Target: Colicin D immunity protein domain-containing protein, from Duganella radicis

Target sequence: MSNQKSDWRERIMRTAFDKFSYLIGLFLRQQLSAQEFSGTFINQFLDEKEPLPEPLFLLLDELFGDADSFTTDQGLLAENPGFYLDEKGLEAKTRDILRRMQMWHTRSQDAVEAMRQFEKIEGVEEQQILDWIAEGRT

Starting binder sequence: MSPIEWAAFEIDGYYEFYREKAGDLRRNVSDKGERKRQVREAKEEYRRRVNFVLPFAAYLIRQQQ

Structure prediction before any mutation:
């Protein structure tokens, strides 16, 4: 039986999903500024050594663009509406990404089980399988 | 190869190409505005290719029934 504290820490910090969820959570709970979050997120995403599951990569890839668009320069914000993000804009984008990450994470096991059982269970429509393949990519 | 297997194979290829392209752009294009535009363009191309393949796979499945 493994140490419960060690299992908890390992579970939180082991998967890419858990590491990015933790970092995003720090920002959304106001434990990091937008400037601290955006810089840390960009570096962590570029430095991630584990292969990311494709749907997770695409969500974090979207957030990368948002983090890269963050600025404190009021001139850039005023002159380029919709191109750059201030702190509230980044927070809104980040909250949306976390929500979608959590939804994907919840569904991922159901999709994998359906695909593993496709050969065994009549009634799973091929369109449903195509929809799972497309998830996050369109 | 079944239509589902074919679609998964093609889309994995489009994904890998986009992932590598986006990483390359982010490391090598220093101008933030230009970097953002080029990544956006590469991602739109990826989406177009996926959106082309999925309906065709669905069509092929219907032809087998």
């Amino acid at each position: 039986m493994s140490n419960q504290k060690s299992d908890w820490r390992e579970r939180i910090m082991r998967t890419a999903f858990d590491k990015f969820s933790y970092l995003i959570g720090l920002f959304l709970r106001q434990q990091l500024s937008a400037q601290e979050f955006s810089g840390t997120f960009i570096n962590q995403f570029l430095d991630e050594k584990e292969p990311l599951p494709e749907p997770l990569f695409l969500l974090l890839d979207e957030l990368f663009g948002d983090a890269d668009s963050f600025t404190t320069d009021q001139g850039l914000l005023a002159e380029n509406p919709g191109f750059y993000l201030d702190e509230k804009g980044l927070e809104a984008k980040t909250r949306d990404i976390l929500r979608r990450m959590q939804m994907w994470h919840t569904r991922s096991q159901d999709a994998v089980e359906a695909m593993r059982q496709f050969e065994k269970i009549e009634g799973v429509e091929e369109q449903q399988i195509l929809d799972w393949i497309a998830e996050g990519r369109t | 190869m079944s239509p589902i297997e074919w679609a998964a194979f093609e889309i994995d290829g489009y994904y890998e190409f986009y992932r590598e392209k986006a990483g390359d752009l982010r490391r090598n294009v220093s101008d933030k505005g230009e970097r953002k535009r080029q990544v956006r363009e590469a991602k739109e191309e990826y989406r177009r290719r996926v959106n082309f393949v999925l309906p065709f796979a669905a069509y092929l499945i219907r032809q087998q029934q």

The structures and binding outcomes described here were all computed, none was measured, and whether any of these designs really binds is unknown.

## Arg26Tyr with Lys36Arg

Applied to the running best, here the starting design, Arg26Tyr and Lys36Arg together were predicted to disfavor binding strongly. Arg26, on the binder's first helix, had formed a salt bridge with target Asp61 and rested against target Phe64. Lys36, on the second helix, had hydrogen-bonded to target Ser69 and to the backbone of target Phe83. The model could not place the new pair reliably, so no replacement contacts can be read. Tyrosine carries no positive charge to offer Asp61, which may have mattered, but the pair leaves the blame unassigned. Neither replacement was kept.

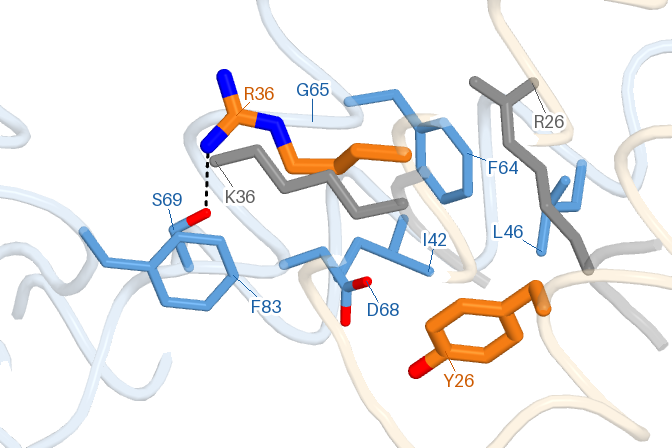
Close-up of Arg26Tyr and Lys36Arg, with the old side chains in gray, the new ones in orange and target residues, including Phe64, Asp68, Ser69 and Phe83, in blue. Each close-up shows one of several predicted models, with close polar atoms joined by dashes; the text counts only contacts that most of the models share.

## Tyr46Gln

Relative to the running best, still the starting design, Tyr46Gln was predicted to weaken the association with the target greatly. Tyr46 sits on the binder's second helix, where its ring had lain against target Leu58 and Arg137. The model gave no dependable placement for the glutamine version. Glutamine is smaller, polar and not aromatic, so it was probably a poor substitute beside Leu58. Tyr46 stayed.

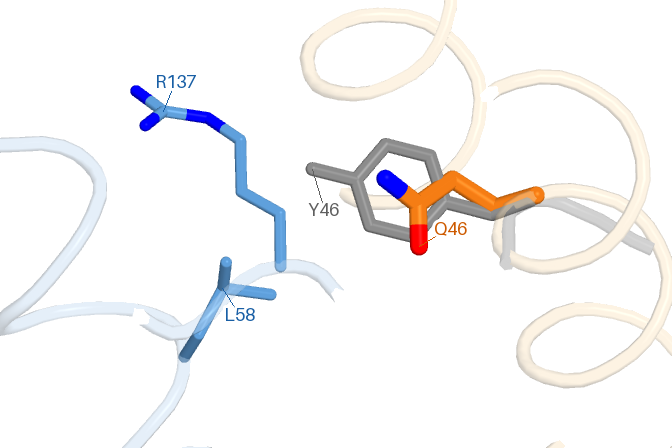
Close-up of Tyr46Gln near target Leu58 and Arg137, with the variant laid onto the earlier design's pose.

## Arg26Leu with Ile61Lys

Arg26Leu and Ile61Lys together were predicted to render the binder far less potent at binding the target than the running best. Arg26 again gave up its charge opposite target Asp61. Ile61, near the end of the second helix, had made contact with target Glu126 and Leu130. The resulting pose was too uncertain to show what either new side chain did. Leucine cannot form a salt bridge, and a charged lysine is an awkward neighbor for Leu130; either could have contributed, and the design does not separate them. Both were dropped.

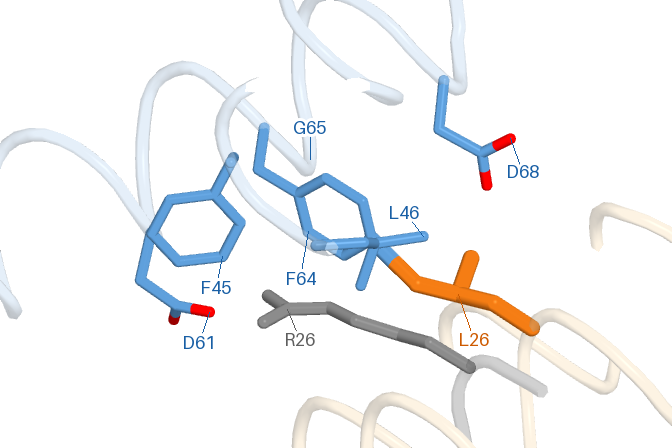
Close-up of Arg26Leu, with target residues including Leu46, Asp61, Phe64 and Asp68.

## Glu16Met with Leu25Ile

Binding of the target by this binder after Glu16Met and Leu25Ile was predicted to improve. Both positions are on the first helix. Glu16 had sat close to target Glu54, two negative charges facing each other, while Leu25 had no steady contact with the target. Neither Met16 nor Ile25 gained one. Around them, Tyr15 picked up a hydrogen bond to the backbone of target Leu52, Arg19 came to rest on Leu52, and Arg27 hydrogen-bonded to the backbone of target Leu46. Lys36 lost its bond to the Phe83 backbone, and Tyr46 its contact with Arg137. Relief of the like-charge clash is a plausible reason, though the two replacements were not tested apart. Both were carried forward into the new running best.

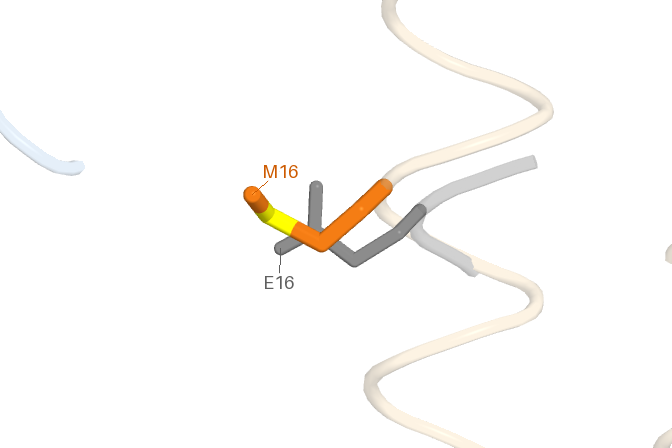
Close-up of Glu16Met, with no target residue close enough to be drawn.

## Arg40Lys

Binding to the target after Arg40Lys: predicted to be essentially unchanged, tentatively. Arg40, on the second helix, had no steady contact with the target, and neither did Lys40. The swap also preserved the positive charge, so a flat result is unsurprising. The running best kept its arginine.

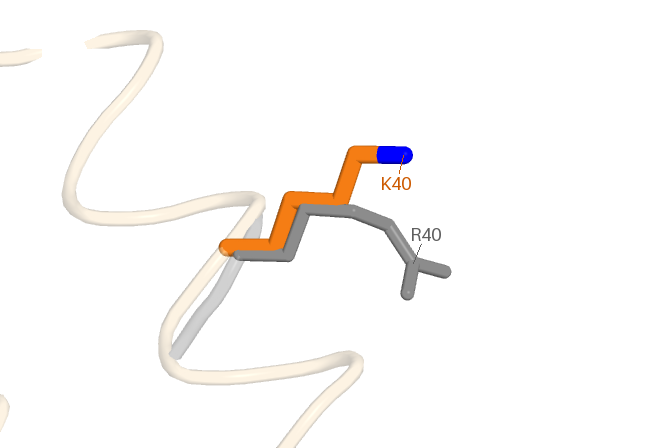
Close-up of Arg40Lys, with no target residue close enough to be drawn.

## Lys36Asn

Applied to the running best, Lys36Asn was predicted to disfavor binding strongly. In that design Lys36 hydrogen-bonded to target Ser69 and to the backbone of target Gly65, and lay against Ser69. Asn36 held no steady contact, the binder shifted on the target, and neighboring Lys32 lost its packing against target Asp68. Asparagine is shorter and uncharged, so it probably could not reach what the lysine had reached. Lys36 was retained.

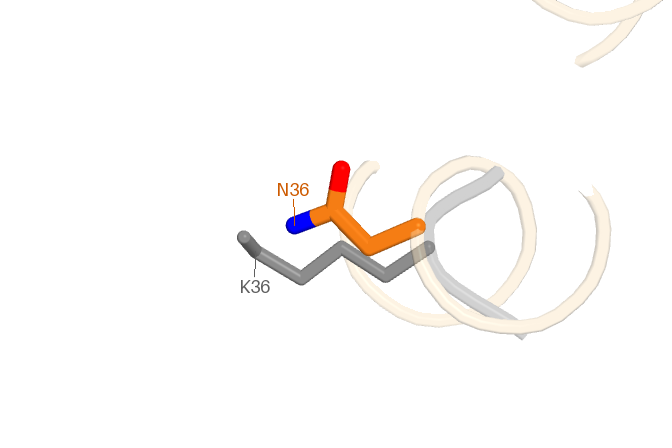
Close-up of Lys36Asn, with the old binder laid onto the new pose and no target residue close enough to be drawn.

## Ala8Arg

Relative to the running best, Ala8Arg was predicted to weaken the association with the target. Ala8, on the first helix, had only grazed target Ile133, and the much larger Arg8 did no more. Meanwhile Ile4 lost its contact with target Leu130, and Lys36 lost both its bond to the Gly65 backbone and its contact with Ser69. A bulky, charged side chain beside a hydrophobic isoleucine may have disturbed the surrounding fit without earning anything in return. The alanine stayed.

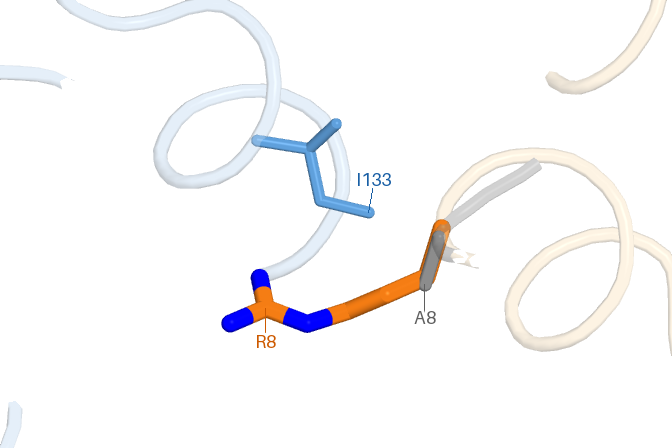
Close-up of Ala8Arg beside target Ile133.

## Arg35Leu

Arg35Leu was predicted to render the binder far less potent at binding the target than the running best. Arg35, on the second helix, had formed a salt bridge with target Asp68. With leucine there, the model no longer settled on a trustworthy pose. Leucine has no charge with which to answer Asp68, the likeliest reason for the loss. Arg35 was kept.

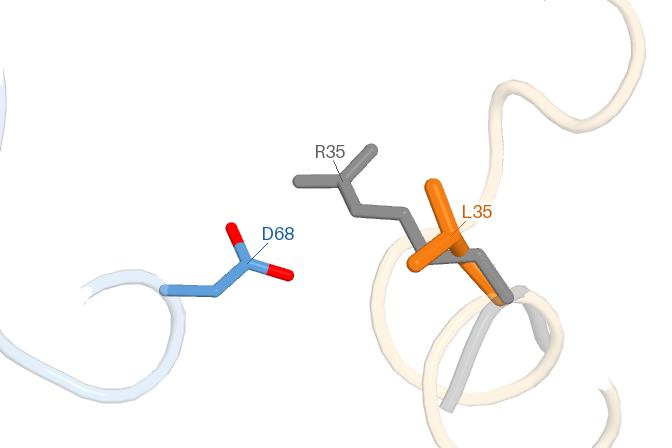
Close-up of Arg35Leu near target Asp68, with the variant laid onto the earlier design's pose.

## Arg26Phe with Lys36Phe

Binding of the target by this binder after Arg26Phe and Lys36Phe was predicted to deteriorate greatly. Arg26 had by now paired with target Asp61 through both a salt bridge and a hydrogen bond to its backbone, while resting on target Leu46 and Phe64. Lys36 had bonded to Ser69 and the Gly65 backbone. With two phenylalanines the binder took up a different pose: Phe26 lay against target Val124, Gln128, Ile129 and Trp132, and Phe36 touched nothing steadily. Swapping two positive charges for hydrophobic rings probably removed what had favored the original placement, though the share of each is unknown. Neither was adopted.

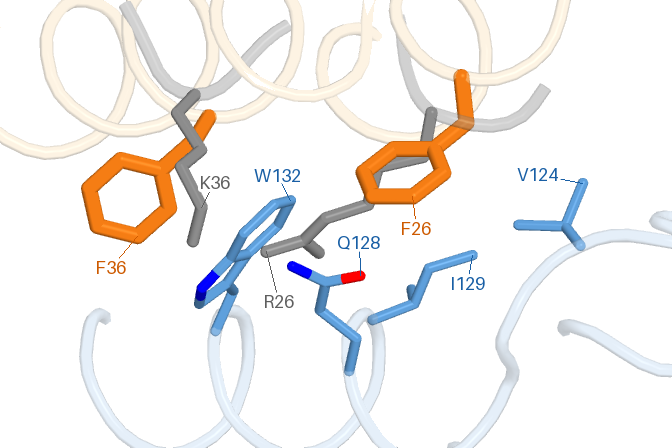
Close-up of Arg26Phe and Lys36Phe, with the old binder laid onto the new pose and target Val124, Gln128, Ile129 and Trp132 drawn.

## Lys43Arg with Tyr46Ala

Binding to the target after Lys43Arg and Tyr46Ala: predicted to be much reduced, tentatively. Both positions are on the second helix. Lys43 had formed a salt bridge with target Asp61, and Tyr46 had hydrogen-bonded to target Glu54 while covering Leu58. No reliable pose emerged for the pair. Arginine keeps the positive charge, whereas alanine gives up both the ring and the hydrogen bond, so Tyr46Ala is the stronger suspect, though unproven. The running best was unchanged.

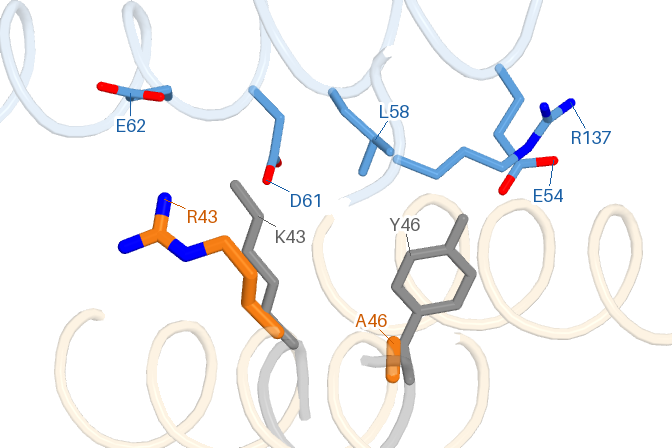
Close-up of Lys43Arg and Tyr46Ala, with the variant laid onto the earlier design's pose and target residues including Glu54, Leu58 and Asp61.

## Arg19Val

Applied to the running best, Arg19Val was predicted to disfavor binding strongly. Arg19, on the first helix, had stretched across target Leu52 and Phe57. The valine version had no dependable pose. Valine is much shorter and probably could not cover the same surface. Arg19 remained.

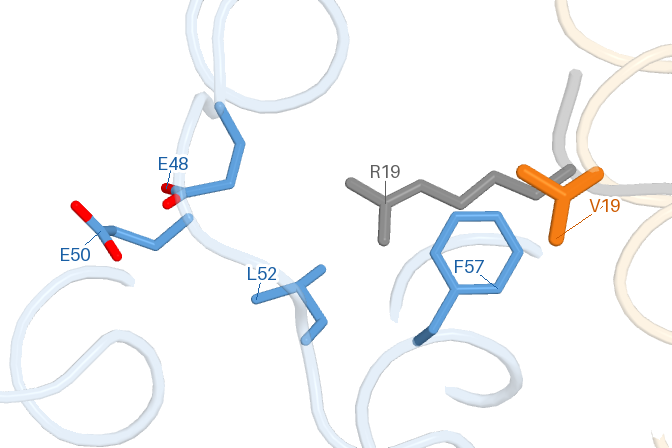
Close-up of Arg19Val near target Glu48, Glu50, Leu52 and Phe57.

## Arg26Tyr

Relative to the running best, Arg26Tyr on its own was predicted to weaken the association with the target greatly. The arginine's salt bridge with target Asp61, its bond to that residue's backbone and its contacts with Leu46 and Phe64 were all at stake, and the tyrosine version could not be placed with confidence. An aromatic ring might still suit Phe64, but it cannot replace the charge facing Asp61. Here the loss belongs to position 26 alone. Arg26 stayed.

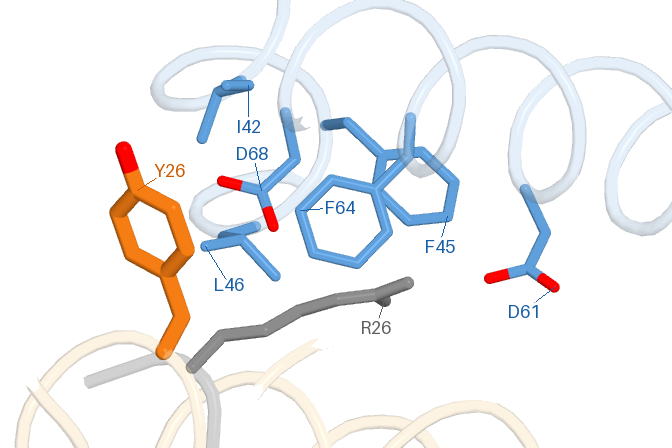
Close-up of Arg26Tyr, with target residues including Leu46, Asp61, Phe64 and Asp68.

## Ala22Val

Ala22Val was predicted to render the binder far less potent at binding the target than the running best. Ala22, on the first helix, had no steady contact with the target, and the valine version yielded no reliable pose. The contacts therefore do not explain the drop; valine's extra bulk may simply not have been tolerated there. The alanine was kept.

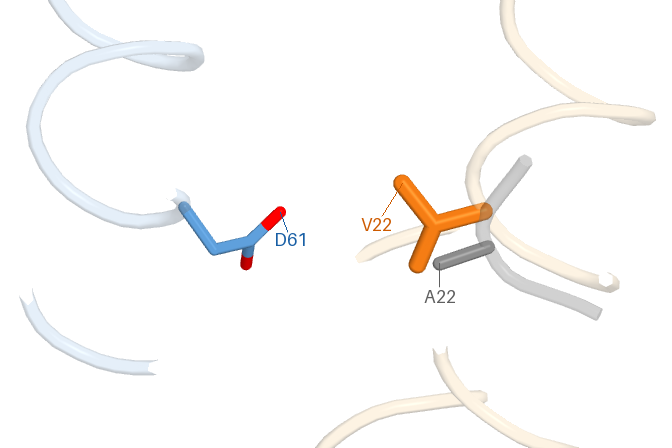
Close-up of Ala22Val, with target Asp61 drawn.

## Ile4Leu with Arg35Ala

Binding of the target by this binder after Ile4Leu and Arg35Ala was predicted to deteriorate greatly. Ile4, near the start of the first helix, had packed against target Glu126, Ile129 and Leu130; Arg35 had held its salt bridge with target Asp68. The model lost confidence in the pose. Leucine is about as large and hydrophobic as isoleucine, while alanine abandons the charge, so position 35 looks the likelier cause, in keeping with Arg35Leu. Neither replacement was kept.

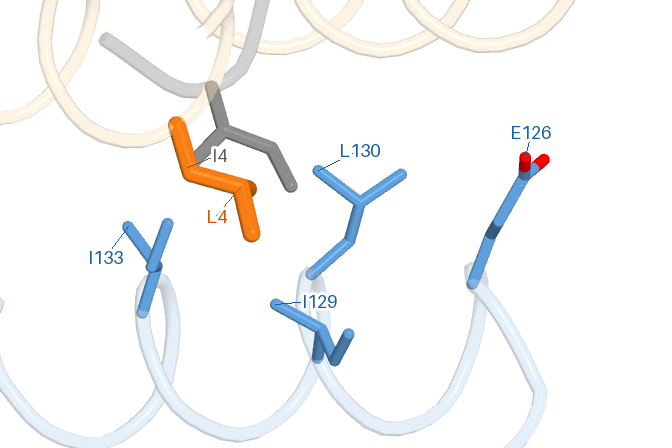
Close-up of Ile4Leu near target Glu126, Ile129, Leu130 and Ile133.

## Lys32His

Binding to the target after Lys32His: predicted to be improved, tentatively. Lys32, at the start of the second helix, had hydrogen-bonded to the backbone of target Asp68 and packed against that residue. His32 kept both interactions and added contacts with target Ser69, Phe83 and Tyr84. Lys36 lost its bond to the Gly65 backbone and its contact with Ser69. The aromatic ring of histidine probably suits the two aromatic residues better than a lysine chain does. Lys32His joined Glu16Met and Leu25Ile in the running best.

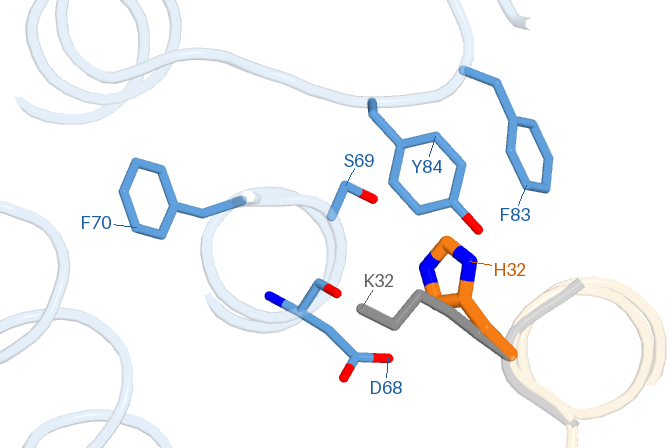
Close-up of Lys32His, with target Asp68, Ser69, Phe70, Phe83 and Tyr84.

## Tyr15Leu with Lys36Arg

Applied to the running best, Tyr15Leu and Lys36Arg together were predicted to favor binding. On the first helix, Tyr15 had bonded to the backbone of target Leu52 and packed against Glu54 and Phe57; Leu15 gave up the bond but kept both contacts. On the second, Lys36 had bonded to target Ser69 and lain on Phe83; Arg36 stayed on Phe83 and bonded to its backbone instead. The pose shifted, His32 gained a hydrogen bond to Ser69, and Ile4 let go of Glu126. Arginine's retained charge and length may have helped it hold the Phe83 end, but the gain cannot be divided between the two. Both were carried forward.

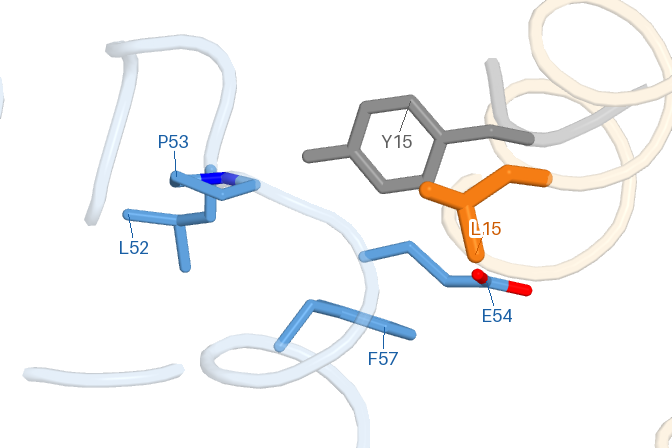
Close-up of Tyr15Leu, with target Leu52, Pro53, Glu54 and Phe57.

## The best design

The last running best was also the best overall, combining Tyr15Leu, Glu16Met, Leu25Ile, Lys32His and Lys36Arg. It was predicted to bind far better than the starting design, with a confidently modelled interface.

Final binder sequence: MSPIEWAAFEIDGYLMFYREKAGDIRRNVSDHGERRRQVREAKEEYRRRVNFVLPFAAYLIRQQQ

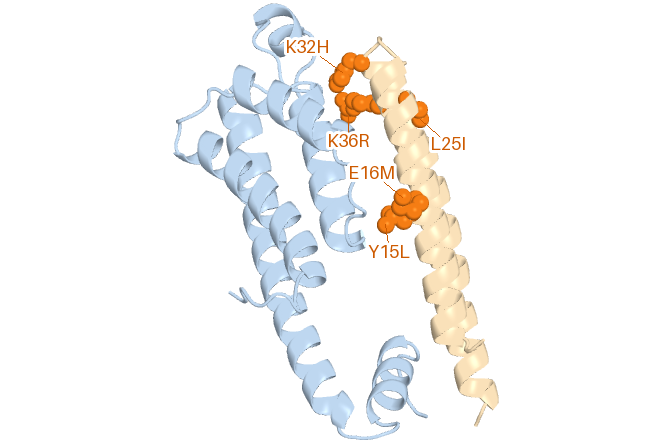
The whole final complex, with the target in pale blue, the binder in pale orange and the side chains that differ from the start shown as orange spheres.

## What this target wants from a binder

The predictions favor positive charge opposite the target's acidic residues. Arg26 facing Asp61 and Arg35 facing Asp68 are the clearest cases: each failed badly when replaced alone by an uncharged residue. Lys43 also pairs with Asp61, but its only replacement came alongside another, so its tolerance is unknown. Arg19 should stay long enough to reach the surface around Phe57.

Position 46 favors tyrosine, which covers Leu58 and bonds to Glu54; glutamine failed there alone, and alanine failed in a pair. Position 32 favors histidine, beside Phe83 and Tyr84. Position 36 favors a long, positively charged side chain: asparagine fared badly, while arginine did well in one pair and poorly in another that also lost Arg26. Leu15 against Phe57 looks acceptable, and Ile4 and Ile61 suit the hydrophobic patch around Ile129, Leu130 and Ile133, though none of these three was tested in isolation.

The predictions speak against bulk at Ala22 and a large charged residue at Ala8. They also suggest, less firmly, keeping negative charge away from Glu54, since Glu16Met was only tried with Leu25Ile. Position 40 accepted lysine for arginine and seems a poor place to look for gains.